Antibody recognition of a bacterial anti-sigma factor antagonist

This site on a bacterial anti-sigma factor antagonist poses a mixed chemical problem. Leucines and aromatic rings offer nonpolar surface, but they lie among lysines and loops with exposed peptide groups. A binder must cover the former while supplying hydrogen-bond partners for the latter.

Target sequence: MFEIQTGEGGYLKLSGRLDAAESERALTQLNTLSQPITVDCSDLEYISSAGLGILLQTYKRLLGLGHTFKLVNMQPRVRNVFTYAGLDKFLLIE

Starting antibody Fv: VH: QVQLQESGPGLVAPSQSLSITCTVSGFSLTDLGVNWVRQPPGKGLEWLGMIFTSGSTLYNSALKSRLSISKDNSKSQVFLKMNSLHTDDTARYYCARIATADSSYWGQGTTLTVSS VL: DIVLTQSPASLSASVGETVTITCRASGNVFDVLAWYQQKQGKSPQLLVYYASKLADGVPSRFSGSGSGTQYSLKINSLQPDDFGSYYCQHFTYRSSTFGGGTKLEIK

Computed backbone of the complex, before any changes:
């Protein structure tokens, strides 16, 4: 089951599987935020190409405002998806 | 009516330091980040760095050891400092609001001449 | 750091002609690329953002295209007011840079 949990100061936690089915809902929720965002990926187990796409869209929007968009605590398997797509050198992943 | 305005010393001797202030109006520095860009006479644009809304900074890697960008949100001011000036640092210095999805805003720029 | 290579460095054309300016990136910039016009003595003005979207008030004879590492700005039916310098710029959380510029002169 996919979940987004919100915290203070633009903190979000992604849990479960961010697949094509969940991506539109996730993007709608991300679009409500116009501030710096830190995304905790510690419990994110899977991400699809659609999931990568909505994170990239959010990245572009926030960068255009001068807000940081940071992905943290990414599991190795999920990080490999970003690396294979070439996004590890483009996004701020810590 | 978004406005950015640079103010600086105009003329500085080599080896000295530069301080330029960008005063903004029409937006808050907590809502939008600011870039610094310079243009030597007759040459192209060179990005110097930026300050994000959070206060985090990013610098041109070739100039990083000499640059410092900071801001005061309550005064609507962004500051550029550059140490160890050379004559090659002679340029027009701009501050610019980071481009949103459909617009960007630039100051008029302020000229710095580095000469003995 | 990403390097942007613009070509040509300079270009002469007549009113009514169509011109294309290119910007090649040393790595993928994921369409986070802008085009600016700068007229003599003025600050740069945004023409195109996100590779292909026109900024407010920019005539439709300007268009941006490309993806990955290859991007272009096309100006259809050149007007006298179009001459000046053109720059591409990319922007990320790691760096930003401008292309070297293209000077467009009227023949």
């Amino acid at each position: 089951m996919f979940e987004i949990q919100t915290g203070e100061g633009g903190y979000l936690k992604l849990s479960g599987r961010l697949d094509a089915a969940e991506s539109e809902r996730a993007l709608t929720q991300l679009n409500t935020l116009s501030q710096p965002i830190t995304v905790d990926c510690s419990d994110l187990e899977y991400i699809s190409s659609a999931g990568l796409g909505i994170l990239l869209q959010t990245y572009k929007r926030l960068l255009g405002l001068g807000h940081t968009f940071k992905l943290v605590n990414m599991q190795p398997r999920v990080r490999n998806v970003f690396t294979y797509a070439g996004l590890d050198k483009f996004l701020l992943i810590e | 009516q978004v406005q950015l305005q640079e103010s600086g010393p105009g003329l500085v001797a080599p080896s000295q330091s530069l301080s330029i202030t960008c005063t903004v109006s029409g937006f808050s520095l907590t809502d939008l980040g600011v870039n610094w860009v310079r243009q030597p006479p007759g040459k192209g644009l060179e990005w110097l760095g930026m300050i994000f809304t959070s206060g985090s900074t990013l610098y041109n890697s070739a100039l990083k050891s000499r640059l410092s960008i900071s801001k005061d949100n309550s005064k609507s001011q962004v500051f550029l400092k550059m140490n160890s000036l050379h004559t090659d640092d002679t340029a027009r210095y701009y501050c610019a609001r980071i481009a949103t999805a459909d617009s960007s805003y630039w100051g008029q720029g302020t000229t710095l001449t580095v000469s003995s | 750091d990403i390097v942007l290579t613009q070509s040509p460095a300079s270009l002469s054309a007549s009113v009514g002609e169509t011109v294309t300016i290119t910007c090649r990136a040393s790595g993928n910039v994921f369409d986070v690329l802008a085009w600016y016009q700068q007229k003599q003595g003025k600050s740069p003005q945004l023409l195109v953002y996100y590779a292909s979207k026109l900024a407010d008030g920019v005539p439709s004879r300007f268009s941006g295209s490309g993806s990955g590492t290859q991007y272009s700005l096309k100006i259809n039916s050149l007007q006298p007011d179009d001459f000046g310098s053109y720059y591409c710029q990319h922007f990320t959380y790691r760096s930003s840079t401008f292309g070297g510029g293209t000077k467009l002169e009227i023949k």

Numbering runs sequentially along each chain, without an antibody numbering scheme. All structures are computed, and every statement about binding comes from prediction, not measurement.

Initially, the heavy chain meets target G64 through T68, at the end of a helix and in the following loop. The light chain covers helical target residues L56, Y59, K60 and L63 and the loop around F90. Each candidate is built from and compared with the reference, the best design so far.

1. Heavy-chain L32Q with light-chain Y93W leaves the modelled interface about level. In CDR-H1, glutamine only grazes target L65, where leucine packed. In CDR-L3, tyrosine spanned target Y59, L63, H67 through F69, and L92. Tryptophan gives up its bonds to the H67 and F69 backbone but gains a backbone bond to F90 and packing on L91, which may compensate. The starting design remains the reference.

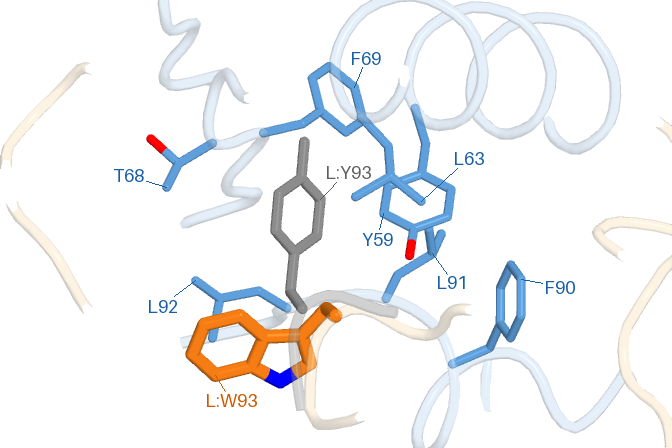
Light-chain Y93W near target Y59, F69 and F90, with the old side chain gray, the new one orange and target residues blue. Throughout, dashed lines are the polar contacts of just the one model drawn; a bond that most other predictions lack is treated as absent in the text.

2. Heavy-chain T100S with light-chain Y93Q/R94Y makes no clear predicted difference. Q93 keeps a hydrogen bond to the target F69 backbone. Y94 trades two of arginine's backbone partners, target D88 and K89, for packing along K89 through L92, apparently an even exchange. CDR-H3 position 100 stays marginal. Nothing is carried forward.

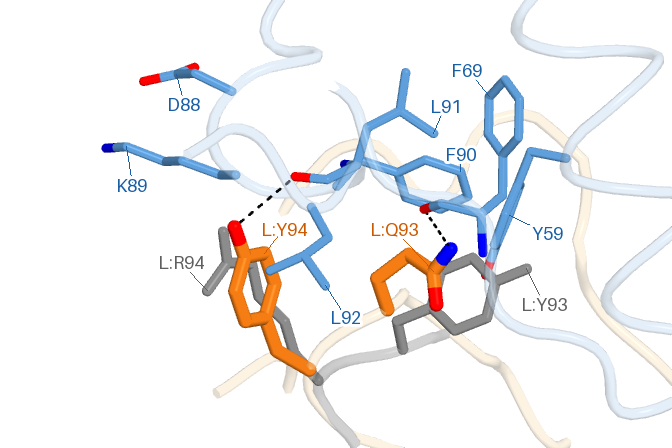
Light-chain Y93Q/R94Y beside target Y59, F69 and D88 through L92.

3. Heavy-chain F52T with light-chain T92M produces a large predicted loss. The CDR-H2 phenylalanine covered target G66 through T68, and light-chain T92 rested against target F90. The candidate has no reliable pose, so lost ring coverage and crowding by methionine are only possible explanations.

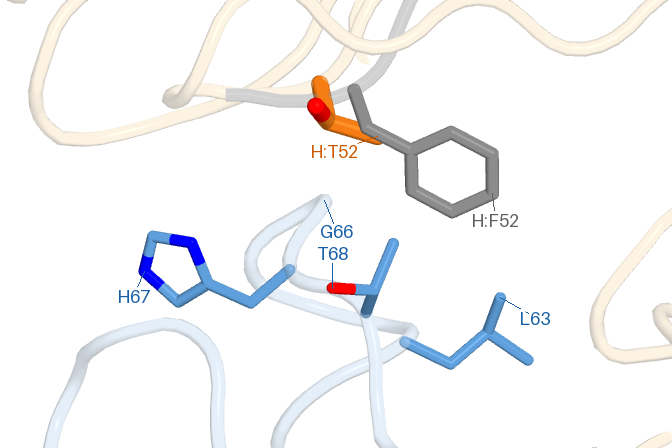
Heavy-chain F52T with target G66, H67 and T68.

4. With light-chain F30L/V32K/Y93D, predicted binding is much weaker, and no dependable pose emerges. In CDR-L1, F30 packed against target L56, L87 and F90, and V32 against K60 and F90. Shrinking the ring, placing lysine beside a target lysine and introducing aspartate among nonpolar groups could each be costly.

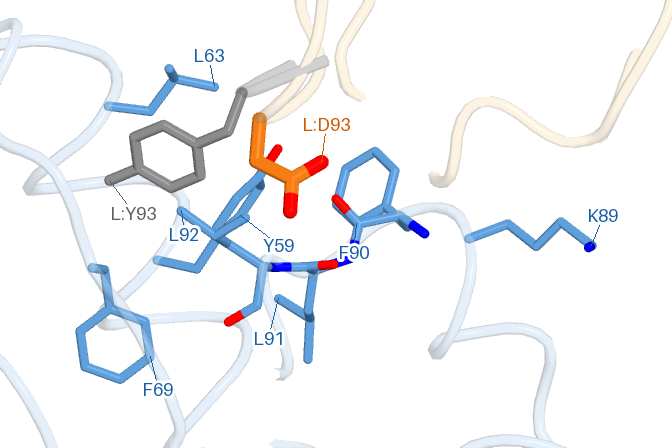
Light-chain Y93D, overlaid on the earlier pose, near target Y59, L63 and F69.

5. Light-chain V32P/Y93K/R94Q underperforms badly in silico. The original residues touched both the target helix and the F90 loop, but the new contacts cannot be assigned with confidence. Proline may distort CDR-L1, and lysine may fit poorly where tyrosine lay against target Y59 and L63.

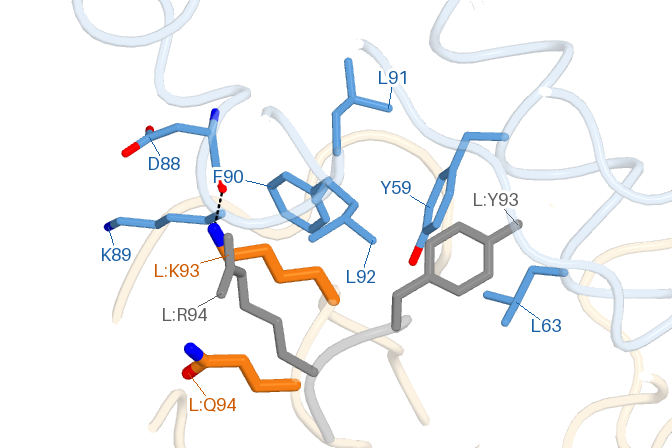
Light-chain Y93K/R94Q near target Y59, L63 and D88 through L92.

6. After heavy-chain A99D with light-chain V32R, the modelled interface deteriorates sharply and the pose is uncertain. A99 only brushed target G64, whereas V32 packed against target K60 and F90. Position 32 plausibly needs a nonpolar side chain, although the new aspartate could also be responsible.

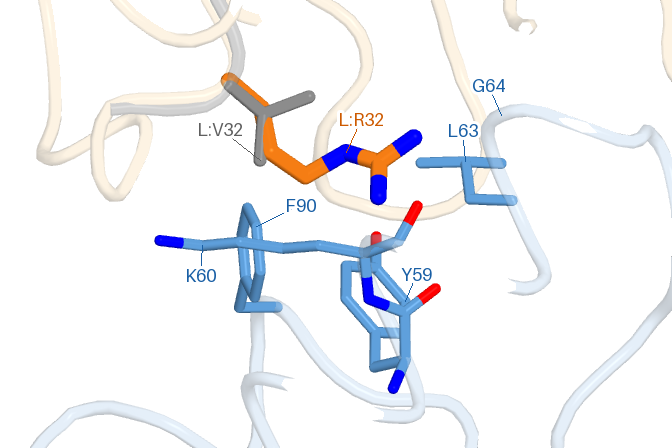
Light-chain V32R, superposed on the earlier pose, with target Y59, K60, L63 and F90.

7. Heavy-chain G33S with light-chain Y93W is roughly neutral in silico. Serine packs against target G66, but glycine's backbone bond to L65 disappears. Tryptophan again favors target F90 through L92. Nearby heavy-chain contacts rearrange, with R97 gaining a bond to the target G64 backbone, perhaps offsetting the losses. The reference stands.

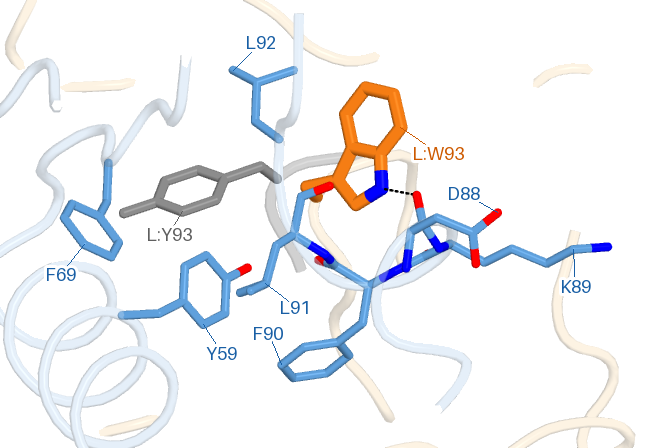
Light-chain Y93W with target Y59, F69 and F90 through L92.

8. Heavy-chain A99G/T100W with light-chain D31F leaves predicted binding essentially unchanged. W100 now packs against target G64, while G99 and F31 remain as peripheral as their predecessors. Light-chain H90 gains contact with target F90, but V32 loses it and F30 loses its backbone bond to target K60. The added rings bring no evident net benefit and are not kept.

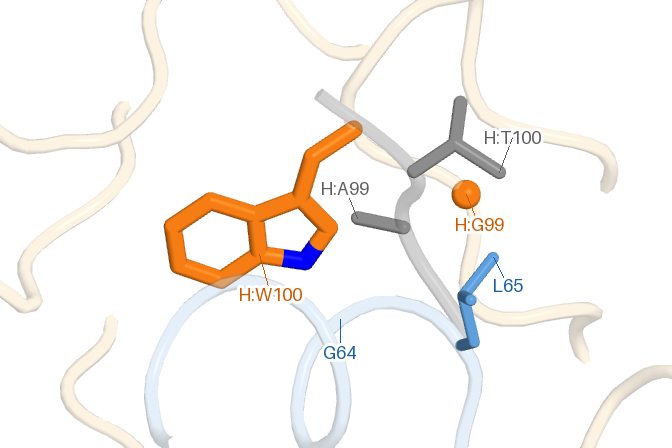
Heavy-chain A99G/T100W beside target G64 and L65.

9. Heavy-chain L32S/I98E with light-chain R94F gives a steep predicted loss, without a trustworthy pose. L32 and I98 supplied nonpolar contact with target L65 and G64, and R94 bonded to the backbone of target D88, K89 and L91. Phenylalanine's side chain cannot donate such bonds, but the two polar heavy-chain replacements may matter as much.

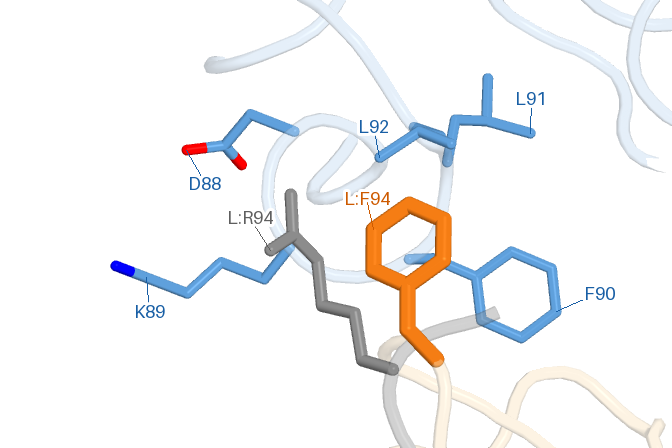
Light-chain R94F, placed on the earlier pose, beside target D88 through L92.

10. With light-chain T92S/Y93Q, the modelled interface improves. Serine still touches target F90. Glutamine keeps the hydrogen bonds to target Y59 and the F69 backbone and packs on Y59, T68 and F69, while giving up L63, H67 and L92. A slimmer polar side chain may fit more easily, but Y93Q also appeared in neutral candidate 2, so the credit belongs to the pair. Both enter the reference.

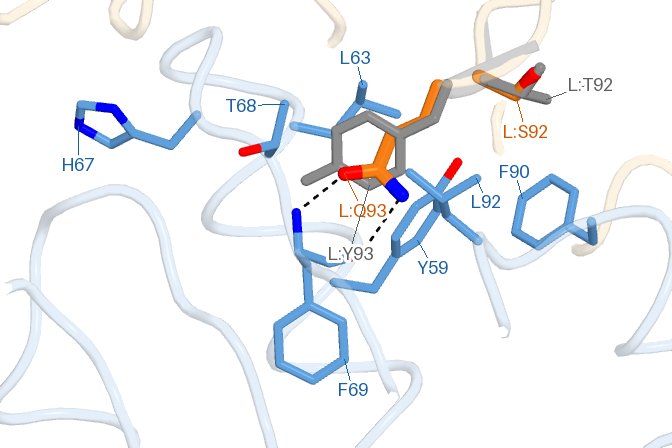
Light-chain T92S/Y93Q among target Y59, T68, F69 and F90.

11. Heavy-chain L32F with light-chain Y50F makes predicted binding far weaker. F32 still packs against target L65, and F50, in CDR-L2, against target K60. What disappears is the tyrosine hydroxyl and its hydrogen bond to the K60 backbone. That suggests a valuable bond, though the bulkier heavy-chain residue may contribute.

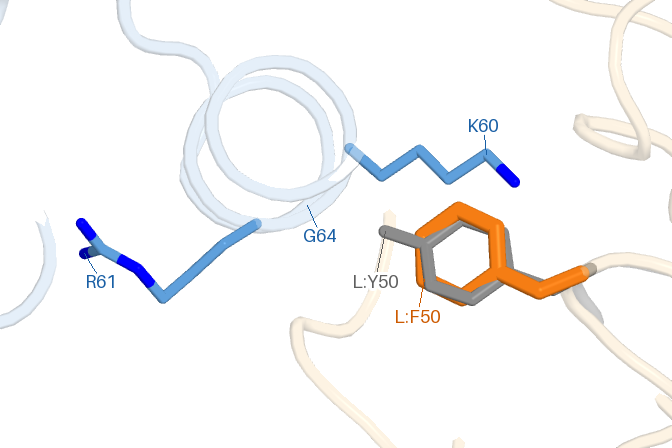
Light-chain Y50F next to target K60, R61 and G64.

12. Heavy-chain L58A with light-chain V32I performs about like the reference in silico. Neither version of heavy-chain 58 contacts the target consistently. Isoleucine extends valine's reach from target K60 and F90 to Y59 and L63. However, light-chain S92 loses target F90 and R94 loses its bond to D88, possibly cancelling the benefit. Neither replacement is adopted here.

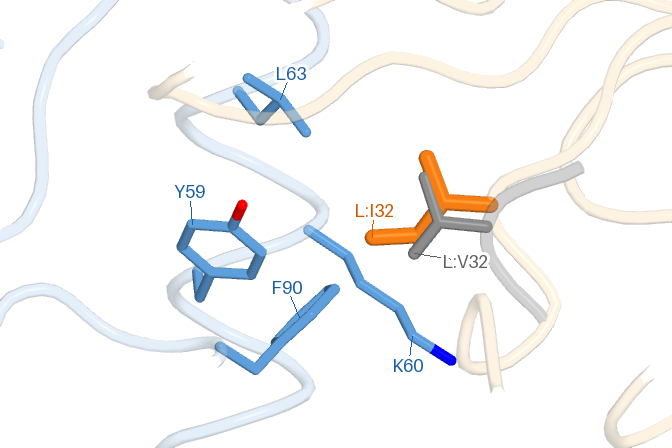
Light-chain V32I with target Y59, K60, L63 and F90.

13. Light-chain V32I/F91M/R94H yields a predicted gain. I32 makes the same broader contacts, and methionine takes over phenylalanine's packing against target L63. Histidine bonds to the backbone of target K89 and F90, where arginine reached D88, K89 and L91. Since V32I brought no gain in candidate 12, its new partners probably matter, perhaps through a better joint fit. All three are carried forward.

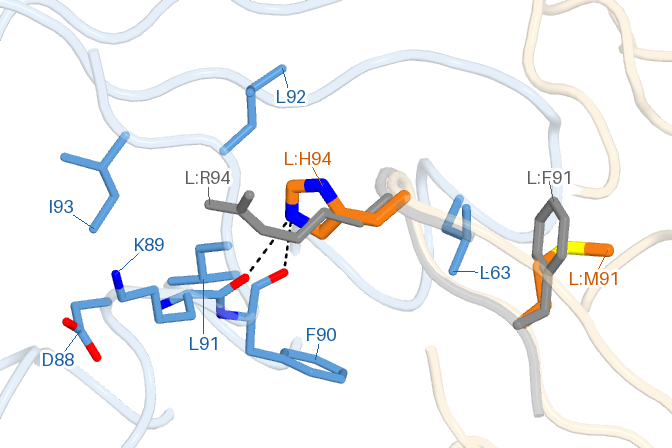
Light-chain F91M/R94H near target L63, K89 and F90.

14. Heavy-chain S54G/T100E with light-chain N28T outperforms the reference in silico. G54 and T28 only skim target P36 and F90, respectively. E100 exchanges threonine's packing on target G64 for glancing contact with K60 and G64. Attraction to the lysine is conceivable, but the contacts do not explain the gain. This becomes the reference.

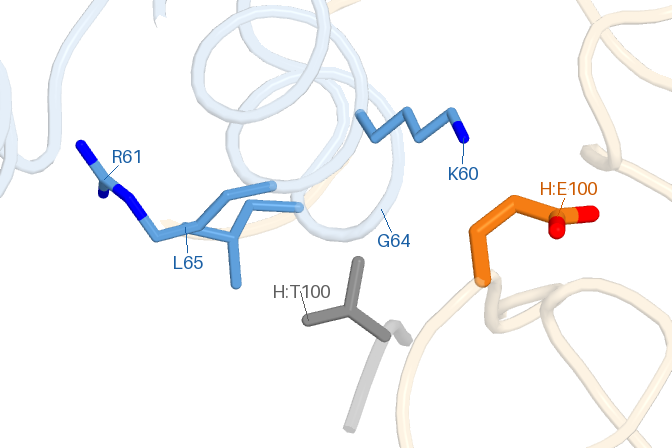
Heavy-chain T100E near target K60, R61, G64 and L65.

15. For heavy-chain L32K/F52H with light-chain Y50Q, predicted binding is weaker. K32 preserves packing on target L65, and H52 on G66 and T68. Q50, however, has no stable contact to replace tyrosine's hold on target K60, and heavy-chain T53 loses a bond to the target G66 backbone. Either loss could contribute.

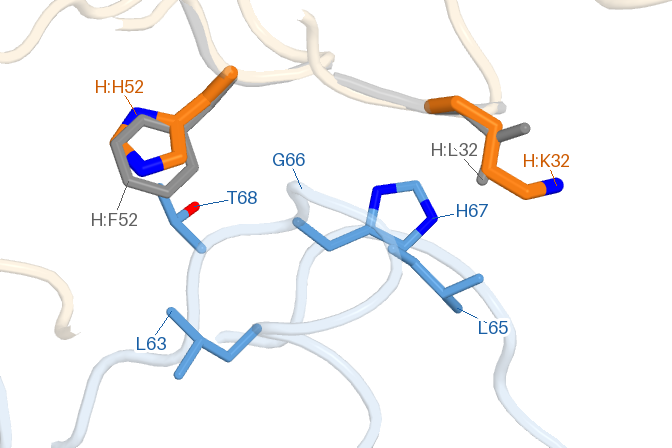
Heavy-chain L32K/F52H along target L65 through T68.

16. Heavy-chain F52I/T53D with light-chain Y50V causes a large predicted loss. T53 made hydrogen bonds to target G66 and H67, whereas aspartate merely brushes P36 and T68. I52 scarcely reaches target T68, V50 loses K60, and heavy-chain G33 no longer bonds to target L65. Both chains seem to lose anchors at once.

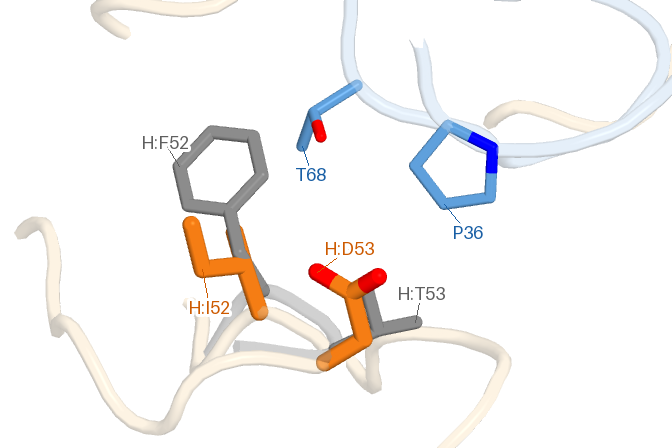
Heavy-chain F52I/T53D near target P36 and T68, with the old binder laid onto the new pose.

17. Heavy-chain F52Q with light-chain V29F/Y50S underperforms by a wide margin in silico. Q52 still touches target G66 and replaces packing on T68 with a hydrogen bond. F29 packs against target F90, which valine only grazed, but light-chain I32 and H94 lose their F90 contacts, and S50 loses target K60. The new contacts, including several from CDR-H3, apparently cannot compensate.

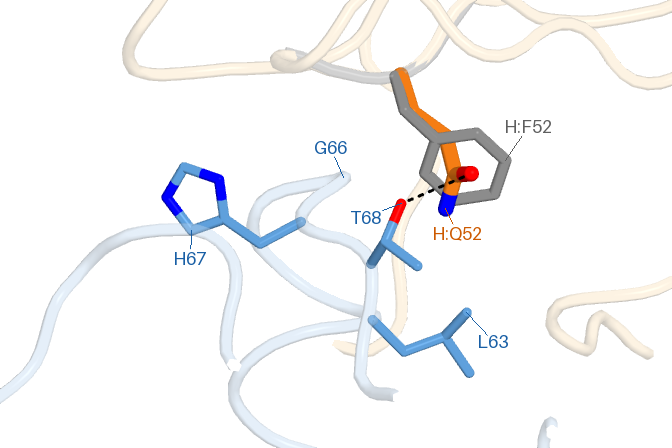
Heavy-chain F52Q with target G66, H67 and T68.

The best design is candidate 14, whose modelled interface is confident and far better than the starting one. It carries heavy-chain S54G/T100E and light-chain N28T/V32I/F91M/T92S/Y93Q/R94H.

Final sequences: VH: QVQLQESGPGLVAPSQSLSITCTVSGFSLTDLGVNWVRQPPGKGLEWLGMIFTGGSTLYNSALKSRLSISKDNSKSQVFLKMNSLHTDDTARYYCARIAEADSSYWGQGTTLTVSS VL: DIVLTQSPASLSASVGETVTITCRASGTVFDILAWYQQKQGKSPQLLVYYASKLADGVPSRFSGSGSGTQYSLKINSLQPDDFGSYYCQHMSQHSSTFGGGTKLEIK

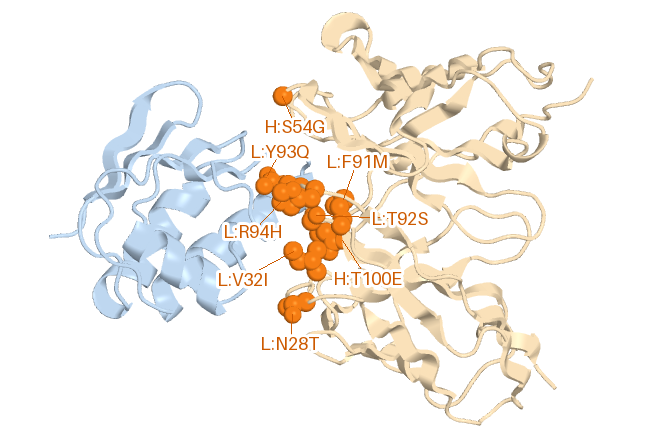
The final complex, with the target pale blue, the binder pale orange and side chains that differ from the start as orange spheres.

For this target, the predictions favor nonpolar packing bordered by hydrogen bonds to exposed backbone. On the light chain, aromatic F30 covers target L56, L87 and F90, a branched aliphatic residue at 32 meets K60 and F90, and a hydrophobic residue at 91 covers L63. Y50 offers target K60 both a ring and a hydroxyl. Small S92 accompanies Q93 and H94, whose polar groups suit the target backbone at F69, K89 and F90. On the heavy chain, the favored arrangement keeps L32 and G33 against target L65, with aromatic F52 and hydroxyl-bearing T53 along G66 through T68.

The predictions argue against lysine, arginine or proline at light-chain 32, charge at light-chain 93, and replacing light-chain Y50 or heavy-chain F52. Every candidate with such a change shows a predicted loss, although each also carries other replacements, so these cautions remain inferences.